User: The target is an Asp23/Gls24 family envelope stress response protein, or possibly one domain of it: MSQAEPEMQRIAEVAAAAARAVPGVIRLQPGLVGLVKQIAAQAWQRGTGKPVVDVAGVDVDLHPEGSVRIDVRVVSALNHHATDVGADVHTAITAAVEATTGEIPHVRVRIVEIDLEPHHL

The starting binder is a nanobody: QVQLVESGGGLVQAGGSLRLSCAASGSFSNLILVGWYRQAPGKQRDFLAVIFGDDLTNYADSVKGRFTISRDNAKNTAYLQMNSLKVEDTAVYYCAAIFYDGKVQKYWGQGTQVTVSS

Predicted starting complex, target first:
Amino acid sequence: MSQAEPEMQRIAEVAAAAARAVPGVIRLQPGLVGLVKQIAAQAWQRGTGKPVVDVAGVDVDLHPEGSVRIDVRVVSALNHHATDVGADVHTAITAAVEATTGEIPHVRVRIVEIDLEPHHL
Amino acid sequence: QVQLVESGGGLVQAGGSLRLSCAASGSFSNLILVGWYRQAPGKQRDFLAVIFGDDLTNYADSVKGRFTISRDNAKNTAYLQMNSLKVEDTAVYYCAAIFYDGKVQKYWGQGTQVTVSS
């Protein structure tokens, strides 16, 4: 296994753990690219040359110079301000990934849904 | 506001062990992560270990296998067990934590000195 694949998986796990701990985060949600990776992991890796990262809703891109880009798709609770949730997720992921890589990542947080389910409020 | 207090530092011979504690005034139920760092004189602060609110852990390569991070939620305390200590481990050791406290915030402890003699 190449050194990049274990590192990307670890970064994705760290980012997801940090994001899920933020109040107002209901779940992380994969986009279309993430669903393709889940359904056809071997074909995805062959077609893109990128390793399969097994963390739904988190996409990691590790550049050769050591810089890290992270995209996270978040379902937010109705009883929280989505802007505050997004800022808190950004802060949590940035700190968590810096703690594990020594580099400050470039983080993009997208609030893709606000969950109206009452018991999640 | 969360306050962090390190303890357990001291003088130890090479090959020995120490356990550091980081006691928090805030509840660990709001914890995002606790990390341990160290800084030797004239050097930059180094990352050592981190534990998340879901108990996932991660370690710097330089301490993997020798250091273990853990926590006790009932006591709002994180620990760093340091085994097989080397002279090169001599430093001031800091804990840092990220808590939700109205928003996501990072807090640092005051540091505790660890000195490893040959």

Where do they meet?

Reply: On a largely helical, alanine-rich surface spanning target residues R10 to P23 and D88 to T100. Numbering is sequential along each chain, without an antibody scheme. All structures and binding effects here are computed, not measured.

User: Binder V104, in CDR3, packs against target D88, T91 and A92, and its backbone hydrogen-bonds to D88. Would you expect V104->N to destabilise the complex?

Reply: Yes, the complex is likely destabilised, and severely. The prediction finds no reliable pose. Asparagine is similar in size but polar, so it probably suits this nonpolar contact poorly.

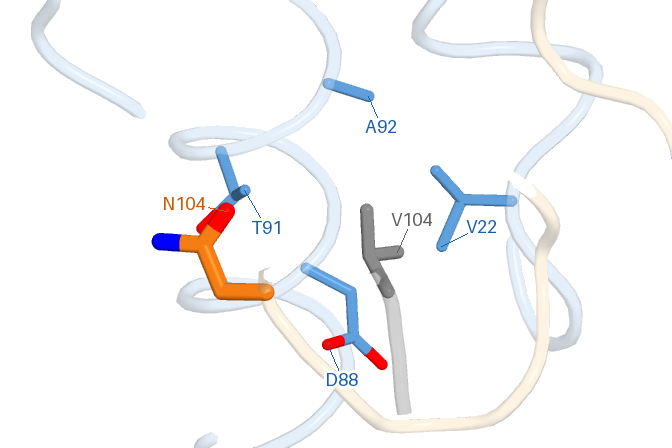
V104->N placed on the starting pose near target D88, T91 and A92, with the old side chain gray, the new one orange and target residues blue. Here and below, any dashes link polar atoms that lie close in one sampled model; the text counts only contacts that most of the models share.

User: At the same position, is V104->Y a gain-of-affinity mutation?

Reply: No, predicted affinity falls sharply, again without a dependable pose. The ring may be too bulky for the space against the helix. The starting design remains the reference, the best so far.

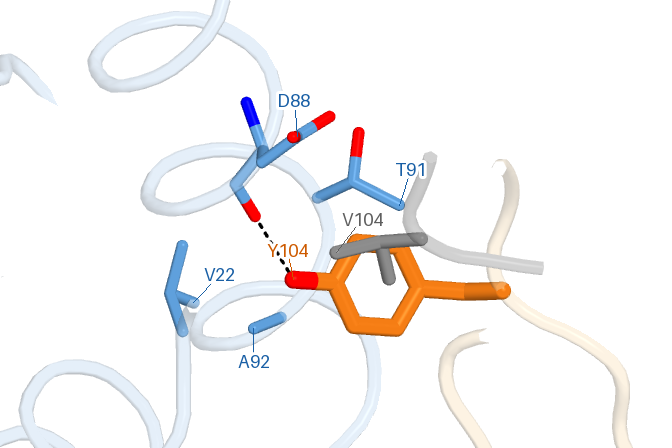
V104->Y beside target V22, D88, T91 and A92.

User: Binder L33, in CDR1, rests on target A96. Up, down, or flat: binding after L33->F?

Reply: Up, in the prediction. F33 spans target A95, A96 and A99, and binder L56 gains contact with target E13. Alanines leave a shallow nonpolar surface, which a broad ring plausibly covers better than leucine. This design becomes the reference.

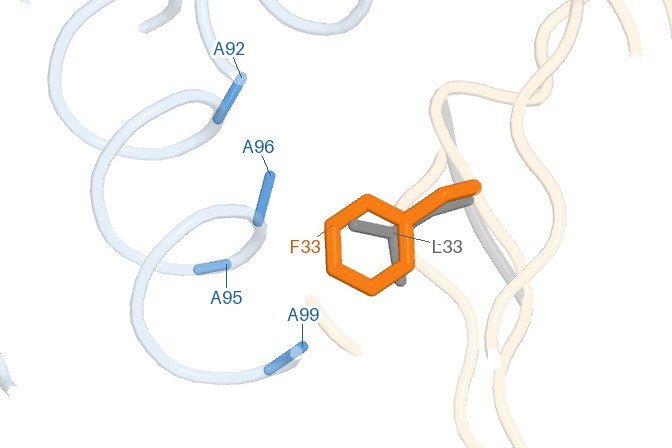
L33->F beside target A92, A95, A96 and A99.

User: Binder Y100, in CDR3, lies against target P23 and D88. How's binding affected by Y100->D?

Reply: Very negatively in the model, which cannot place the binder with confidence. Aspartate removes the ring from the proline and brings a negative charge near D88, and both probably hurt.

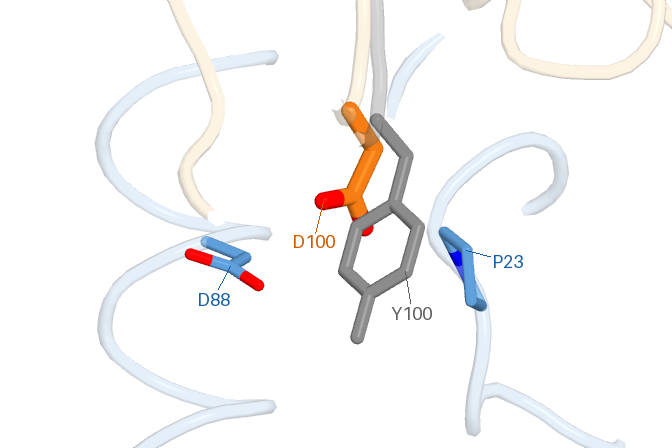
Y100->D beside target P23 and D88.

User: Binder V50, in CDR2, only grazes target T100. Does V50->N weaken the hold on the target?

Reply: Yes, the predicted hold is reduced. N50 does hydrogen-bond to T100, and binder Y37 gains a hydrogen bond to the backbone of target A99. Those bonds may not repay the cost of taking a polar amide out of water.

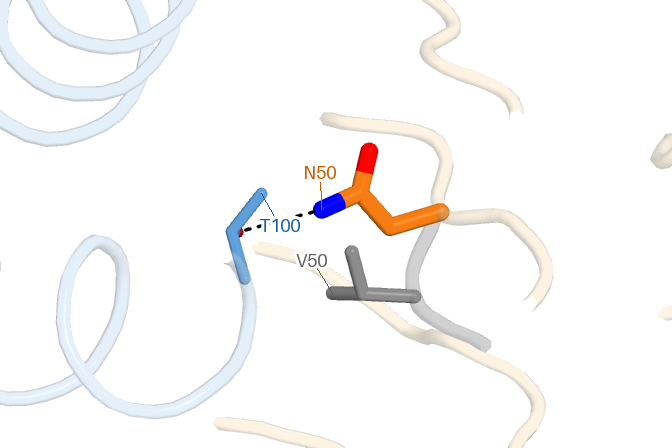
V50->N beside target T100.

User: Would you expect V50->D, at that same spot by target T100, to destabilise the complex?

Reply: Yes, it is likely destabilised by a wide margin, with no trustworthy pose. A charge is costlier to bury than an amide, which would fit both results. V50 stays.

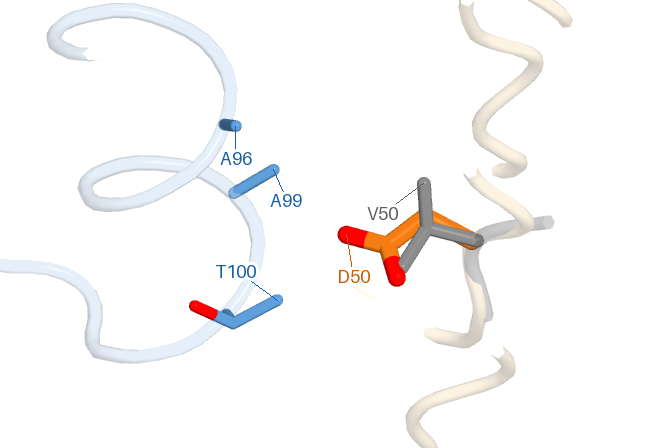
V50->D placed on the reference pose near target A96, A99 and T100.

User: Binder F33 covers target A95, A96 and A99. Is F33->Y a gain-of-affinity mutation?

Reply: No, it reduces predicted affinity. Y33 keeps only the A96 contact. The added hydroxyl may fit poorly among the methyl groups and shift the ring off its neighbours.

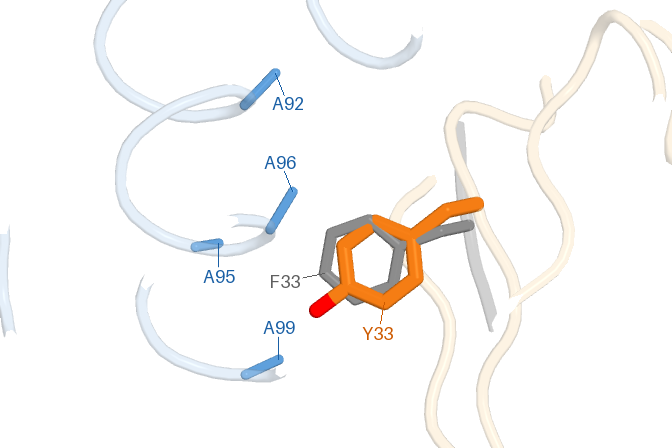
F33->Y beside target A92, A95, A96 and A99.

User: In the reference, binder F52 of CDR2 touches target V14, A17, A18 and A96. Up, down, or flat after F52->P?

Reply: Far down, as modelled. P52 reaches only A17, and binder F33 loses target A95. Binder I98 picks up target A96, and binder K106 forms a salt bridge with target E98, but these don't compensate. The ring probably matters because it bridges two helices, and proline may also distort the loop.

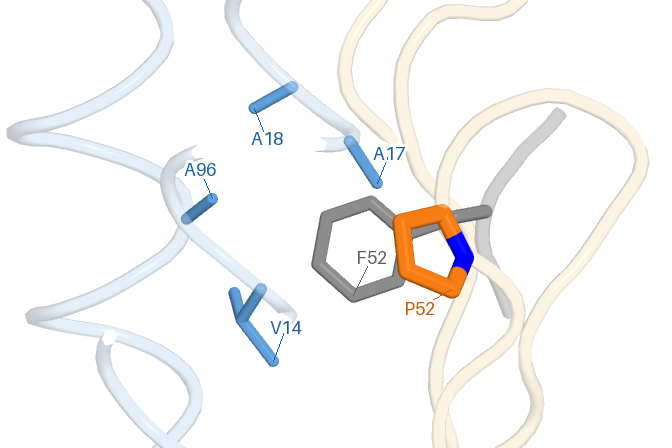
F52->P beside target V14, A17, A18 and A96.

User: With F33 in place, binder V104 still has its contacts with target D88, T91 and A92. How's binding affected by V104->Y now?

Reply: Very negatively, by prediction, and no convincing pose emerges. The mutation at 33 apparently does nothing to make room for a ring here.

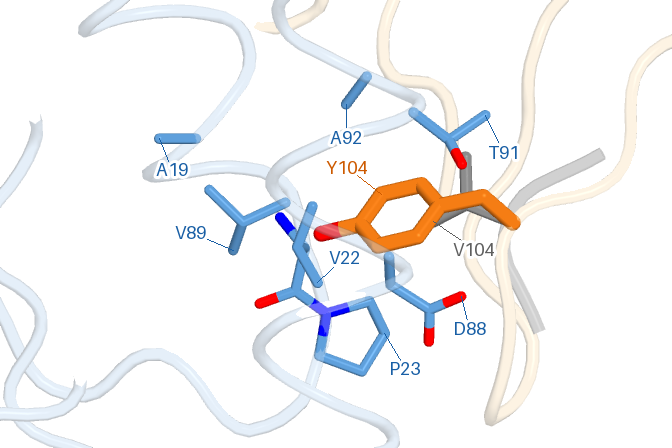
V104->Y placed on the reference pose near target V22, P23, D88, T91 and A92.

User: And does V104->N, on this same reference, weaken the hold?

Reply: Yes, the computed hold is greatly reduced, and the pose is again uncertain. Results on both backgrounds suggest that this position needs to be compact and nonpolar.

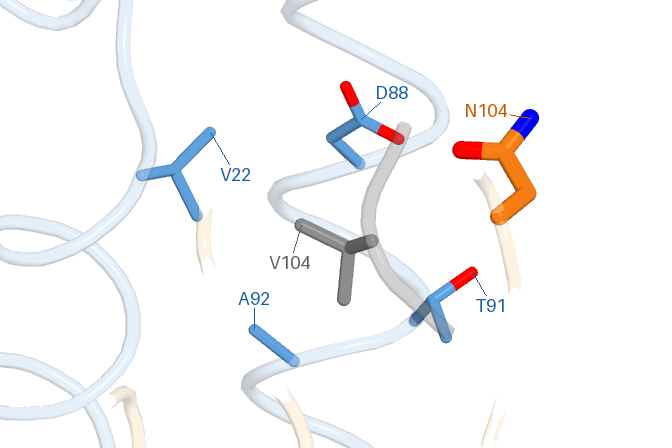
V104->N placed on the reference pose near target V22, D88, T91 and A92.

User: Binder N58, in CDR2, sits against target R10 in the reference. Would you expect N58->D to destabilise the complex?

Reply: No, the complex is likely stabilised. D58 keeps the contact and adds a salt bridge with R10. Aspartate has nearly the same shape as asparagine, so the gain probably comes from pairing opposite charges. The reference now carries F33 and D58.

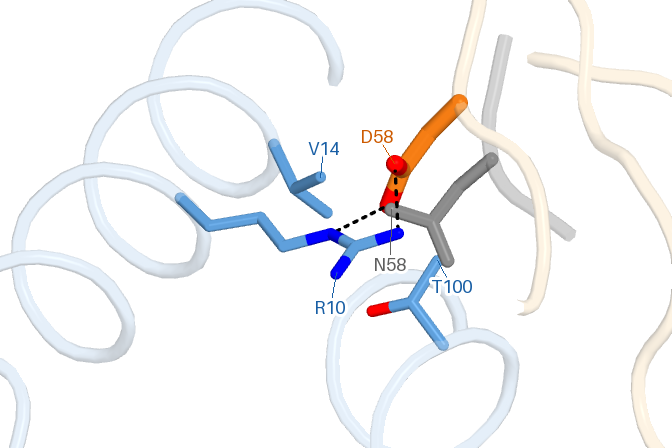
N58->D beside target R10, V14 and T100.

User: Back to binder Y100, against target P23 and D88. Is Y100->F a gain-of-affinity mutation?

Reply: No, predicted affinity drops. F100 touches the same residues, and binder V50 now packs against target T100, so the contacts don't explain the loss. The tyrosine hydroxyl may help at this partly polar spot.

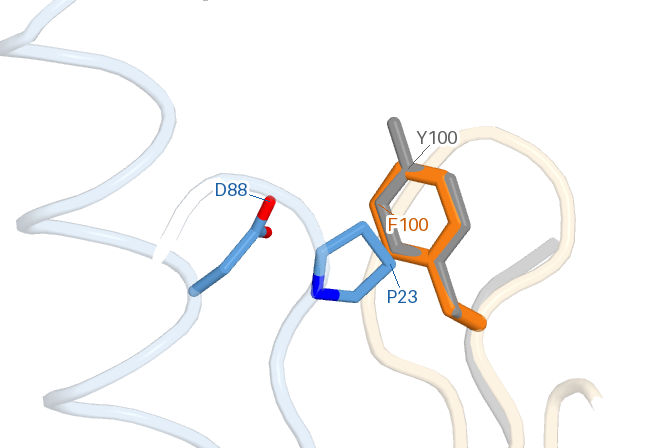
Y100->F beside target P23 and D88.

User: Binder K103, in CDR3, just brushes target D88. Up, down, or flat after K103->R?

Reply: About flat, in the prediction. Arginine keeps the positive charge and makes equally little contact with D88, so probably not much changes. The reference keeps K103.

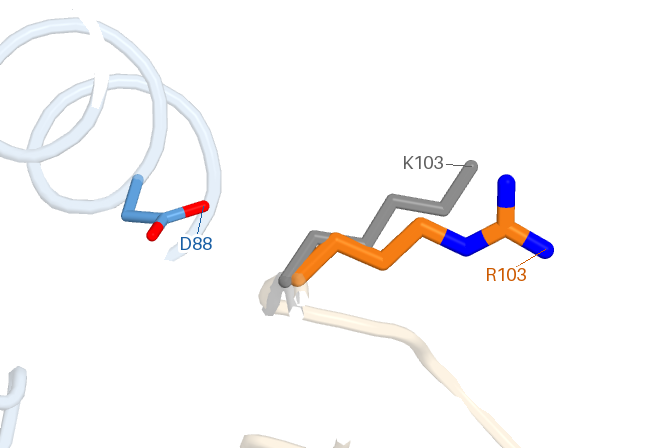
K103->R beside target D88.

User: Binder S29, in CDR1, has no lasting contact with the target. How's binding affected by S29->F?

Reply: Negatively, according to the model. F29 finds no consistent contact either, so the interface offers no explanation. An exposed ring might disturb the loop, but that is a guess.

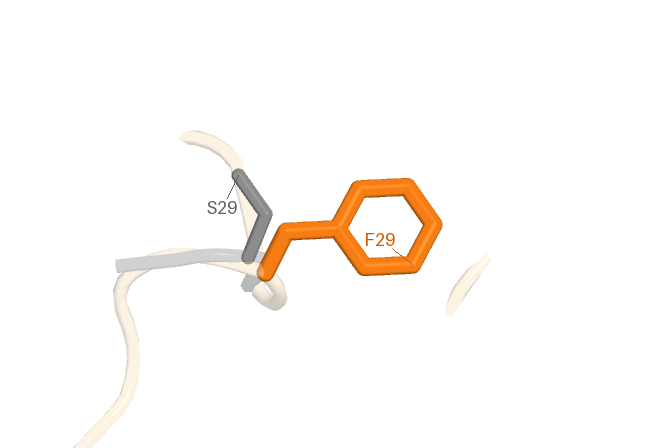
S29->F, with no target residue close enough to be drawn.

User: Binder I98, in CDR3, packs against target A95. Does I98->V weaken the hold?

Reply: No, the predicted hold becomes firmer, although V98 hardly reaches A95. The contacts alone don't account for that. Trimming one carbon may ease crowding and let nearby residues settle. V98 joins F33 and D58 in the reference.

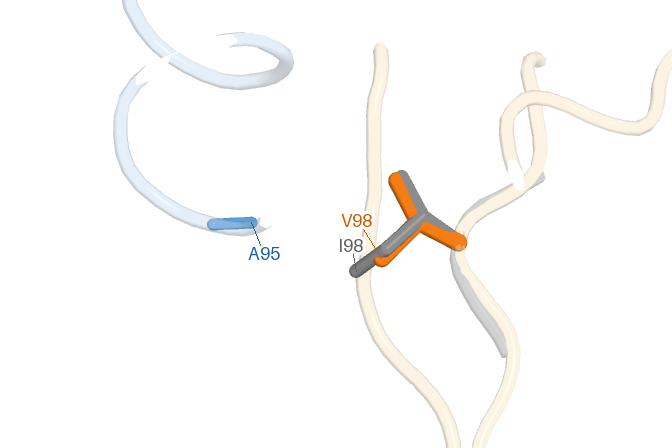
I98->V beside target A95.

User: Binder Y100 still lies against target P23 and D88. Would you expect Y100->V to destabilise the complex?

Reply: Yes, it is likely destabilised. V100 keeps P23 but loses D88, and the backbone hydrogen bond from binder V104 to D88 disappears too. Tyrosine's length may help hold this part of CDR3 in position.

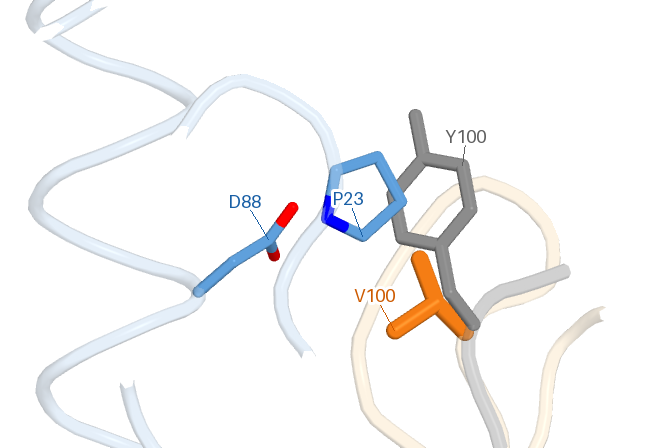
Y100->V beside target P23 and D88.

User: Which design comes out best overall?

Reply: The one carrying L33->F, N58->D and I98->V. It is predicted to bind far better than the start, with a confidently modelled interface: QVQLVESGGGLVQAGGSLRLSCAASGSFSNLIFVGWYRQAPGKQRDFLAVIFGDDLTDYADSVKGRFTISRDNAKNTAYLQMNSLKVEDTAVYYCAAVFYDGKVQKYWGQGTQVTVSS

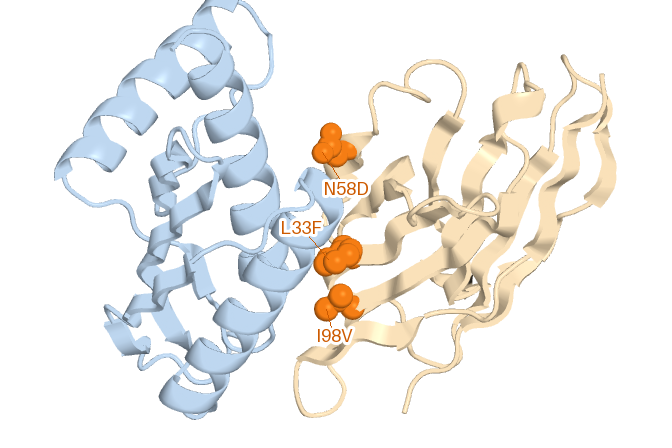
The final complex, with the target pale blue, the binder pale orange and the side chains that differ from the start as orange spheres.

User: What does this target want from a binder?

Reply: The predictions favor nonpolar cover for its alanine-rich helices. Binder F33 lies over target A95, A96 and A99, while F52 bridges V14, A17 and A18 to A96. Binder I32, Y37, F47 and L56 add packing around them, though their roles are untested by mutation. Compact valines are favored at binder positions 50, 98 and 104, with V104 also offering its backbone to target D88.

Polar groups are favored in particular places: aspartate at binder 58 to pair with target R10, and tyrosine at binder 100 against target P23 and D88.

The predictions argue against asparagine or aspartate at binder 50, asparagine or tyrosine at 104, a hydroxyl on the ring at 33, proline at 52, an acid at 100 and phenylalanine at 29. Extra hydrogen bonds or contacts alone do not guarantee better predicted binding.